# Residue replacements in a minibinder against a DUF2141 domain-containing protein

The target is a DUF2141 domain-containing protein from Alphaproteobacteria.

Target sequence: MKLITATAACIFALAVLSNGHAYADQVSLDVRVDNVRPDQGQVRVALYDESTWLGEPVIGQQIDSTGTSVTVRLLAPASGRYGLAAYQDINQDGRLNRNVLGMPSEPTAFSNDAPMNFGPPRFADAALDVSAPSQTVLTLR

Starting binder sequence: QNYENFGEIQYKAFLEWAKERGISVDEERARKFFQRLKPKNKEEREEYLKKVVEIKEWFLRQNQ

In silico complex, binder last:
């Protein structure tokens, strides 16, 4: 039964590539969020790729609203194009709420200050090229 | 009470309001949004007018 050995070798090689890929490709992104209302819930920041834009985030982080500006660090799993969204979760529902005619009911921001224009920002307007450790600023509105 | 043109009237007024202020509007999305505003009574009309005001305020914050 040497098929198990060959299969195990292939699985091991794929696992090694996956682990090496994850370590080698991670990119640190510091996100400063401005215009925060102090002491009102948490600021939530989410990183998306194009396929997940404003759906399930690739990575999310949260931080208490301890001042008018807060910073979180995100570890993007690979170099690539990403979009960011932030909101202040004052009602603590844990979601980016956009039920006011497609407009958020809580303070919200998107990378590149991408505009909401009768709907969510387009990924192309929000996209950042994340290829090296970097910083970006989101301003809540 | 005939509100069947409400959405088209509000859409055209909104585009003029935005143009006067140099505000960029995605017209396709805007038209679809306003076309869904079909008030059945005075209360819904007032509710929809309030939502239009909220949208104008949002655009002003993004562009000012």
């Amino acid at each position: 039964m040497k098929l198990i050995t060959a299969t195990a070798a292939c699985i091991f090689a794929l696992a090694v590539l996956s682990n090496g890929h994850a370590y080698a490709d991670q990119v640190s992104l510091d996100v400063r969020v401005d215009n925060v209302r102090p002491d009102q819930g948490q600021v939530r920041v989410a990183l998306y790729d194009e396929s997940t834009w404003l759906g399930e985030p690739v990575i999310g982080q949260q931080i208490d609203s301890t001042g008018t500006s807060v910073t979180v660090r995100l570890l993007a799993p690979a170099s690539g194009r990403y979009g960011l969204a932030a909101y202040q979760d004052i009602n603590q529902d844990g979601r980016l709420n956009r039920n006011v005619l497609g407009m958020p009911s809580e303070p919200t921001a998107f990378s590149n200050d991408a505009p909401m224009n009768f709907g969510p920002p387009r990924f192309a307007d929000a996209a950042l090229d994340v290829s090296a450790p970097s910083q970006t600023v989101l301003t809540l509105r | 009470q005939n509100y069947e043109n409400f959405g088209e009237i509000q859409y055209k007024a909104f585009l003029e309001w935005a143009k006067e202020r140099g505000i960029s509007v995605d017209e396709e999305r805007a038209r679809k949004f306003f076309q869904r505003l079909k008030p059945k009574n005075k209360e819904e009309r007032e509710e929809y007018l309030k939502k239009v005001v909220e949208i104008k305020e949002w655009f002003l914050r993004q562009n000012q």

All structures and effects on binding described here are computed predictions rather than measurements.

## 1. R29K and F59Y

Against the target, the R29K/F59Y form is predicted to perform far worse than the starting design, which remains the incumbent. Binder R29, in helix 2, lies against target F118 and hydrogen-bonds to the backbone of target P120, while binder F59, in helix 3, contacts target N117 and F118. Both replacements are conservative, yet the candidate cannot be placed reliably on the target, and their effects cannot be separated.

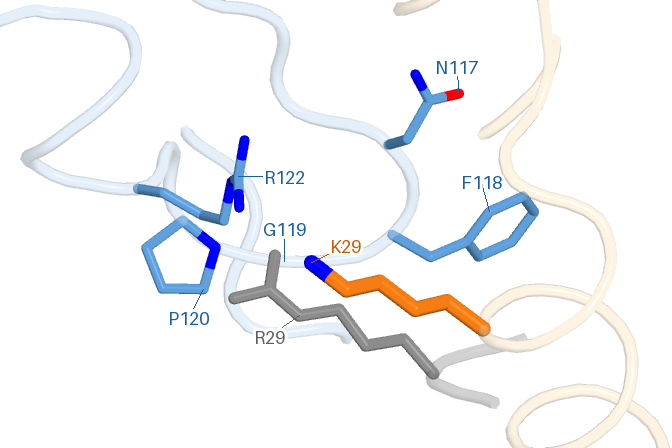
R29K near target F118, P120 and R122, with the old side chain gray, the new one orange and target residues blue. Dashes in these pictures mark polar contacts in a single prediction; the text goes by what most predictions agree on, which may be fewer bonds.

## 2. A30L and F33L

If the binder is given A30L and F33L, it is expected to bind far worse than the incumbent. Both helix 2 residues originally touch target F118, and binder F33 also meets target L101. No dependable binding mode emerges. Leucine may crowd the space that alanine fits, or substitute poorly for the aromatic ring.

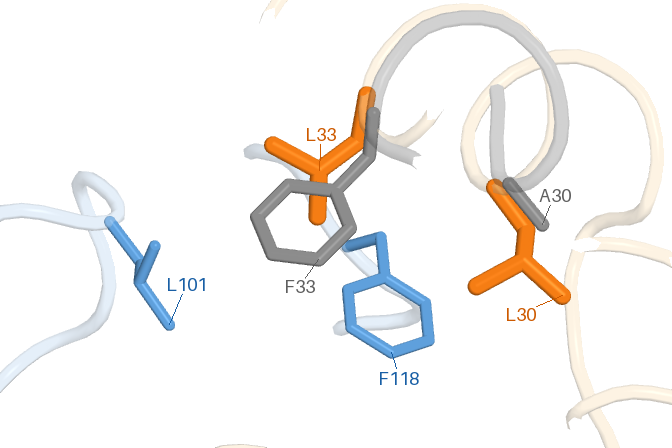
A30L and F33L beside target L101 and F118.

## 3. F34H and I55V

For F34H with I55V, predicted binding is lower than the incumbent's. Binder H34 keeps the contact with target F118, but with a more polar ring. In helix 3, V55 also retains target F118 while exchanging target L101 for M103, and binder V25 loses its contact with F118. A less complete hydrophobic enclosure of this target ring is a plausible cause.

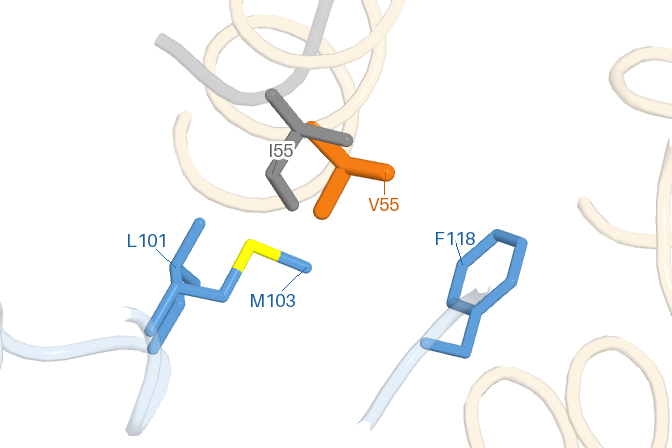
I55V with target L101, M103 and F118.

## 4. I55Y and F59H

Against the target, the I55Y/F59H form is predicted to fare far worse than the incumbent. Binder I55 and F59 both border target F118, with I55 also touching target L101. The candidate's placement is too uncertain to assign contacts, though extra bulk at 55 or polarity at either position could disturb this nonpolar surface.

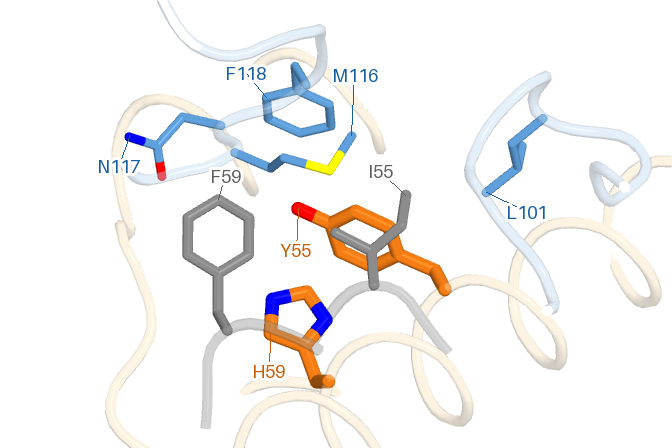
I55Y and F59H among target L101, M116, N117 and F118.

## 5. R29G

Given R29G, the binder is expected to bind worse than the incumbent. Glycine only grazes target F118 and cannot reproduce arginine's hydrogen bond to the target P120 backbone. The salt bridge from binder D26 to target R122 also disappears, while binder Q62 gains contact with target R141. Arginine's contacts apparently outweigh any repulsion from the nearby positive charge of target R122.

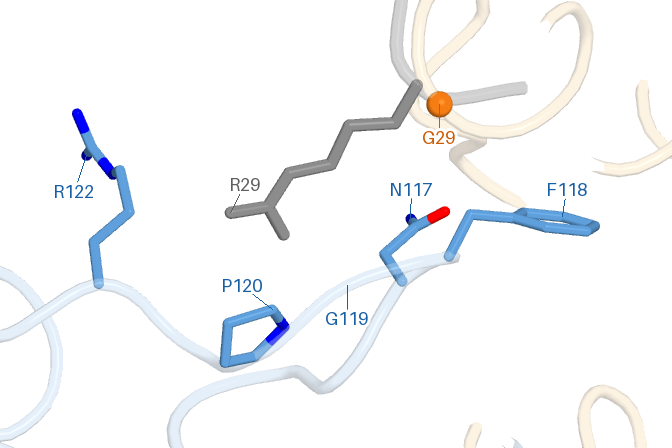
R29G near target F118, P120 and R122.

## 6. S24D and D26N

For S24D with D26N, computed binding is higher, and this candidate becomes the incumbent, carrying both replacements forward. Both binder loop positions keep their backbone hydrogen bonds to target N117, and N26 still rests against it, although the salt bridge to target R122 is gone.

Elsewhere, binder R29 gains a hydrogen bond to the target G119 backbone and binder W58 to the target P104 backbone, while binder F59 leaves target N117. The new bonds may more than repay the lost salt bridge, but neither replacement can be credited alone.

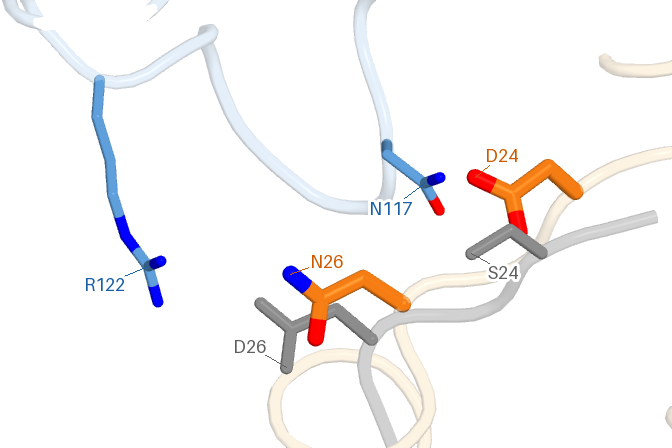
S24D and D26N with target N117 and R122.

## 7. N26Q

Against the target, the N26Q form is predicted to perform far worse than the new incumbent. Glutamine retains the packing and backbone hydrogen bond with target N117. Binder F59 regains contact with that residue, but binder W58 loses its bond to target P104. The longer side chain may shift how the binder sits, although these modest changes do not explain so large a drop.

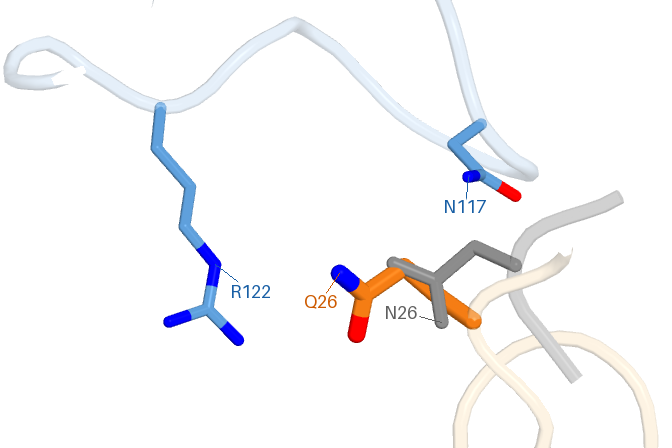
N26Q beside target N117 and R122.

## 8. F59W

If the binder receives F59W, it is expected to bind worse than the incumbent. Tryptophan preserves phenylalanine's contact with target F118 and extends to target N117. The added contact brings no net benefit, perhaps because the larger ring fits less well beside target F118.

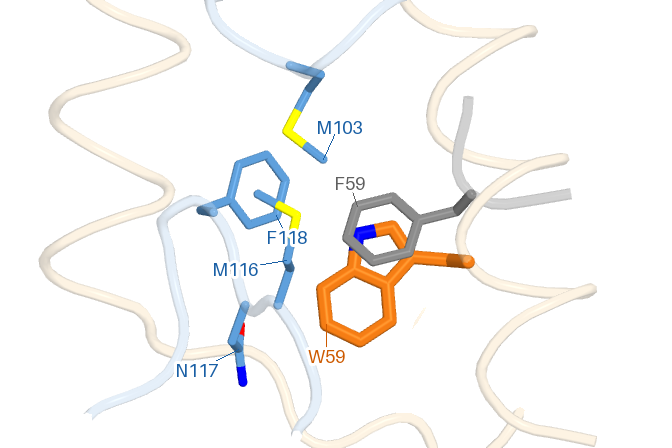
F59W among target M103, M116, N117 and F118.

## 9. Q62N

For Q62N, modelled binding is far lower than the incumbent's. The shorter amide still touches target R141, but contacts change along helix 3. Binder K51 and I55 part from target L101, and binder W58 from target M103, while binder E54 and F59 pick up target M103 and N117, respectively. Poorer packing against the target's hydrophobic L101 and M103 may account for the decline.

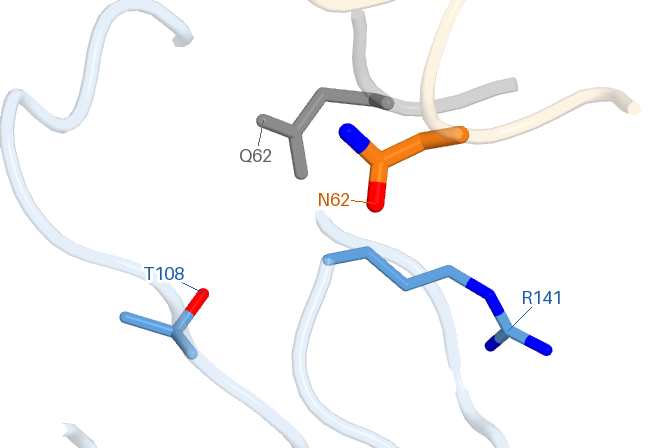
Q62N with target T108 and R141.

## 10. D24R and R29E

Against the target, the D24R/R29E form is predicted to do far worse than the incumbent. Before these charge reversals, binder D24 makes a backbone hydrogen bond with target N117, and binder R29 lies along target F118 and G119 while bonding to the G119 and P120 backbone. No reliable complex is obtained afterward. Glutamate cannot donate hydrogen bonds as arginine does, a likely liability, though D24R may also contribute.

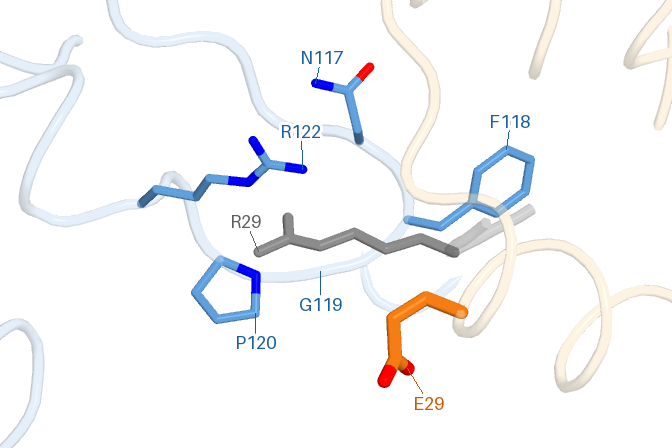
R29E near target F118, G119, P120 and R122.

## 11. N26F and I55V

With N26F and I55V, the binder is expected to bind worse than the incumbent. Binder F26 keeps the interactions with target N117 and adds packing against target R122, whereas the smaller V55 holds target F118 but no longer reaches L101. Binder R29 and W58 lose their bonds to target G119 and P104, respectively. Gains by binder F59 at target N117 and binder Q62 at target P115 and M116 evidently do not compensate. In both candidates containing I55V, that position loses target L101, but neither isolates the replacement.

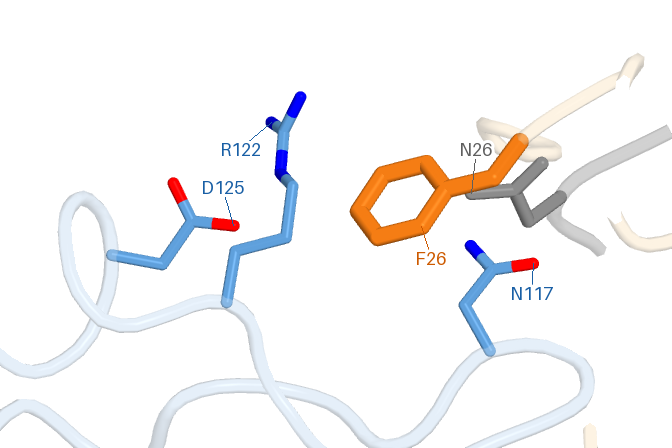
N26F with target N117, R122 and D125.

## 12. Q62E

For Q62E, predicted binding falls far below the incumbent's. Glutamate touches target R141 as glutamine does, but no salt bridge appears despite their opposite charges. Binder W58 loses its bond to target P104, and binder F59 gains target N117. One possible cost is partly burying a charge without a well-placed partner.

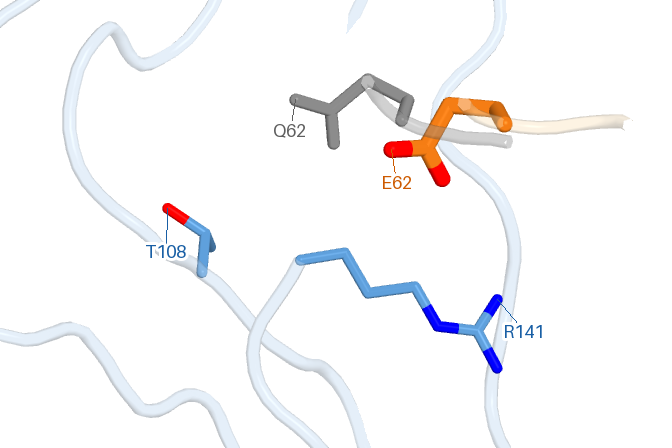
Q62E beside target T108 and R141.

## 13. A30S and I55F

Against the target, the A30S/I55F form is computed to perform far worse than the incumbent. Binder A30 and I55 both line the pocket for target F118, and the altered binder finds no trustworthy position. A hydroxyl at 30 may be too polar for this pocket, or a ring at 55 may intrude on it.

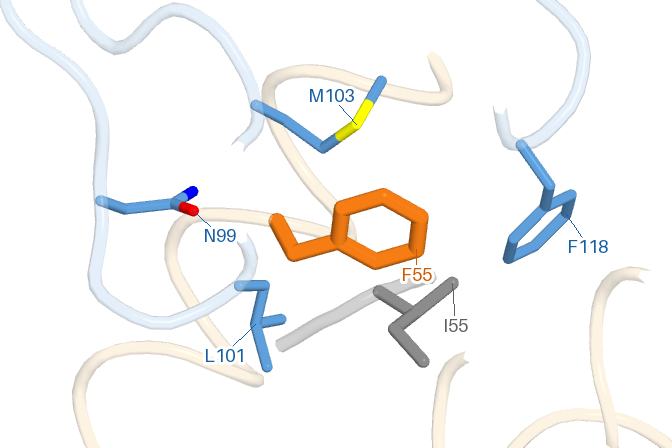
I55F among target N99, L101, M103 and F118.

## 14. E54R

If the binder is given E54R, it is expected to bind worse than the incumbent. Binder E54, in helix 3, only skims target V100 and L101, whereas arginine settles against target M103. Binder F59 and Q62 gain target N117 and P115, respectively. However, binder K51 and I55 lose target L101, and binder R29 loses its bond to target G119, suggesting that the new contacts displace more useful ones.

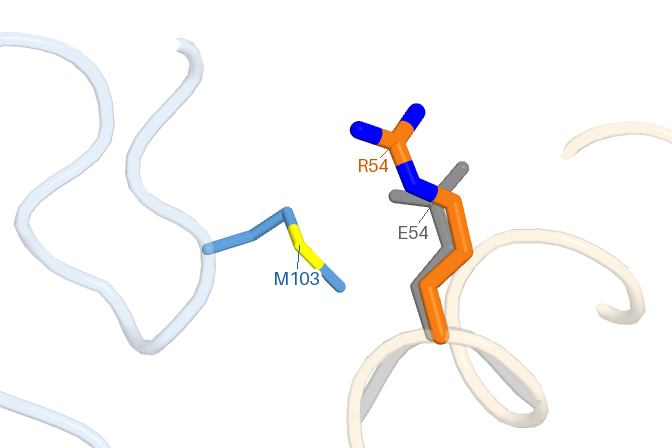
E54R beside target M103, with the old binder superimposed on the new pose.

## 15. N26A and F34L

For N26A with F34L, computed binding is far lower than the incumbent's. Binder A26 maintains the packing and backbone hydrogen bond with target N117, which binder F59 now also touches, and binder L34 still meets target F118. The smaller side chains may fill the interface less snugly, but the contacts alone do not explain the loss.

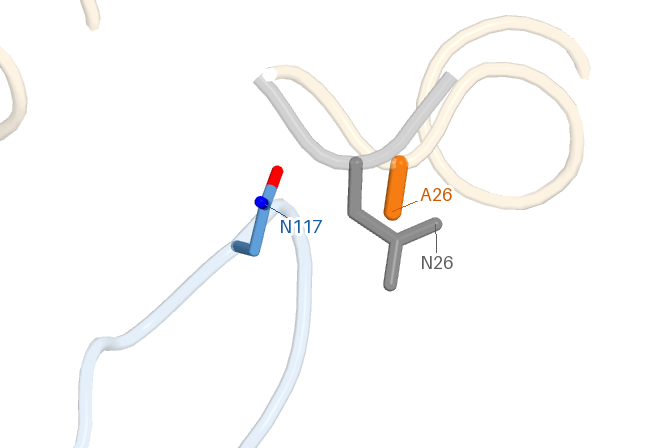
N26A next to target N117.

## 16. A30V

Against the target, the A30V form is predicted to perform far worse than the incumbent. Binder A30 sits directly against target F118, and with valine no credible docked arrangement is found. This single replacement suggests that there is little room beyond a methyl group, consistent with the candidates containing A30L and A30S.

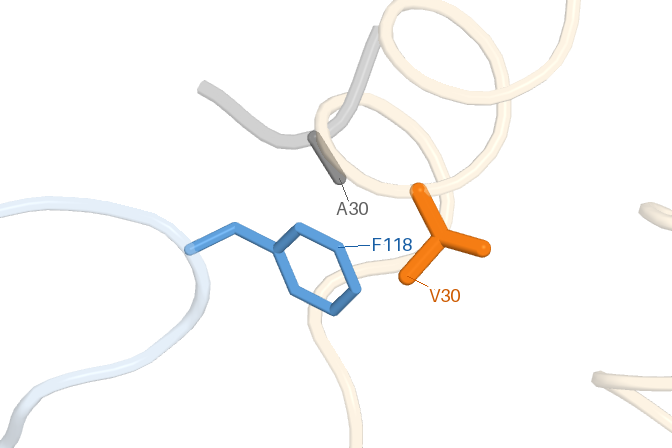
A30V next to target F118.

## 17. Q62Y

Given Q62Y, the binder is expected to bind better, and the candidate becomes the incumbent. Tyrosine keeps glutamine's contact with target R141, adds packing against target P115 and M116, and hydrogen-bonds to the M116 backbone. Binder R61 now approaches the like-charged target R37, apparently at a tolerable cost. A broad ring with a polar tip seems to suit this patch better than the amides or carboxylate tried here.

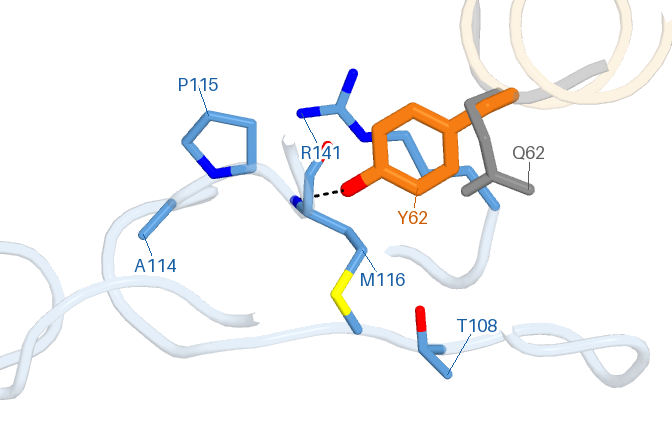
Q62Y among target T108, A114, P115, M116 and R141.

## Final design and interface preferences

The best design overall carries S24D, D26N and Q62Y. It is predicted to bind far better than the starting design, with a confidently modelled interface.

Final binder sequence: QNYENFGEIQYKAFLEWAKERGIDVNEERARKFFQRLKPKNKEEREEYLKKVVEIKEWFLRYNQ

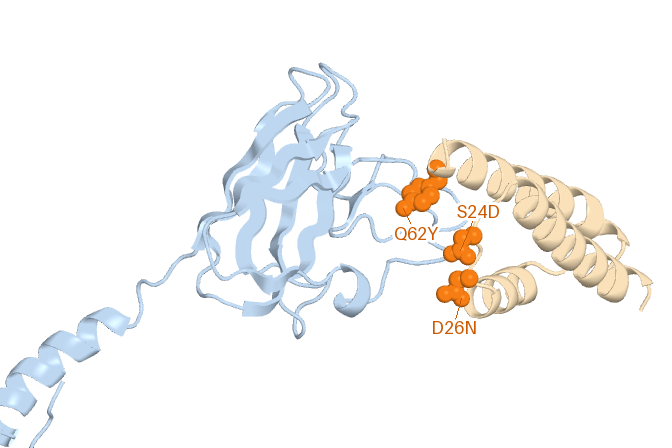
The final complex, with the target pale blue, the binder pale orange and side chains that differ from the start as orange spheres.

The predictions favor a close-fitting nonpolar pocket around target F118, formed by binder F14, V25, A30, F33, F34, I55 and F59. They favor keeping alanine at 30, phenylalanine at 59 and, on evidence from paired replacements only, isoleucine at 55 and phenylalanine at 33 and 34. Beside the pocket, binder L37, K51 and I55 cover target L101, and binder W58 covers target M103, P104 and M116.

Around this core, the predictions favor hydrogen bonds to the target's loops. Binder R29 engages the backbone of target N117, G119 and P120, binder W58 that of P104, and binder Y62 that of M116. Aspartate at 24 with asparagine at 26 is the preferred binder pairing beside target N117. The predictions disfavor added bulk or polarity in the pocket, loss of arginine at 29, glutamine at 26, arginine at 54, and asparagine or glutamate at 62.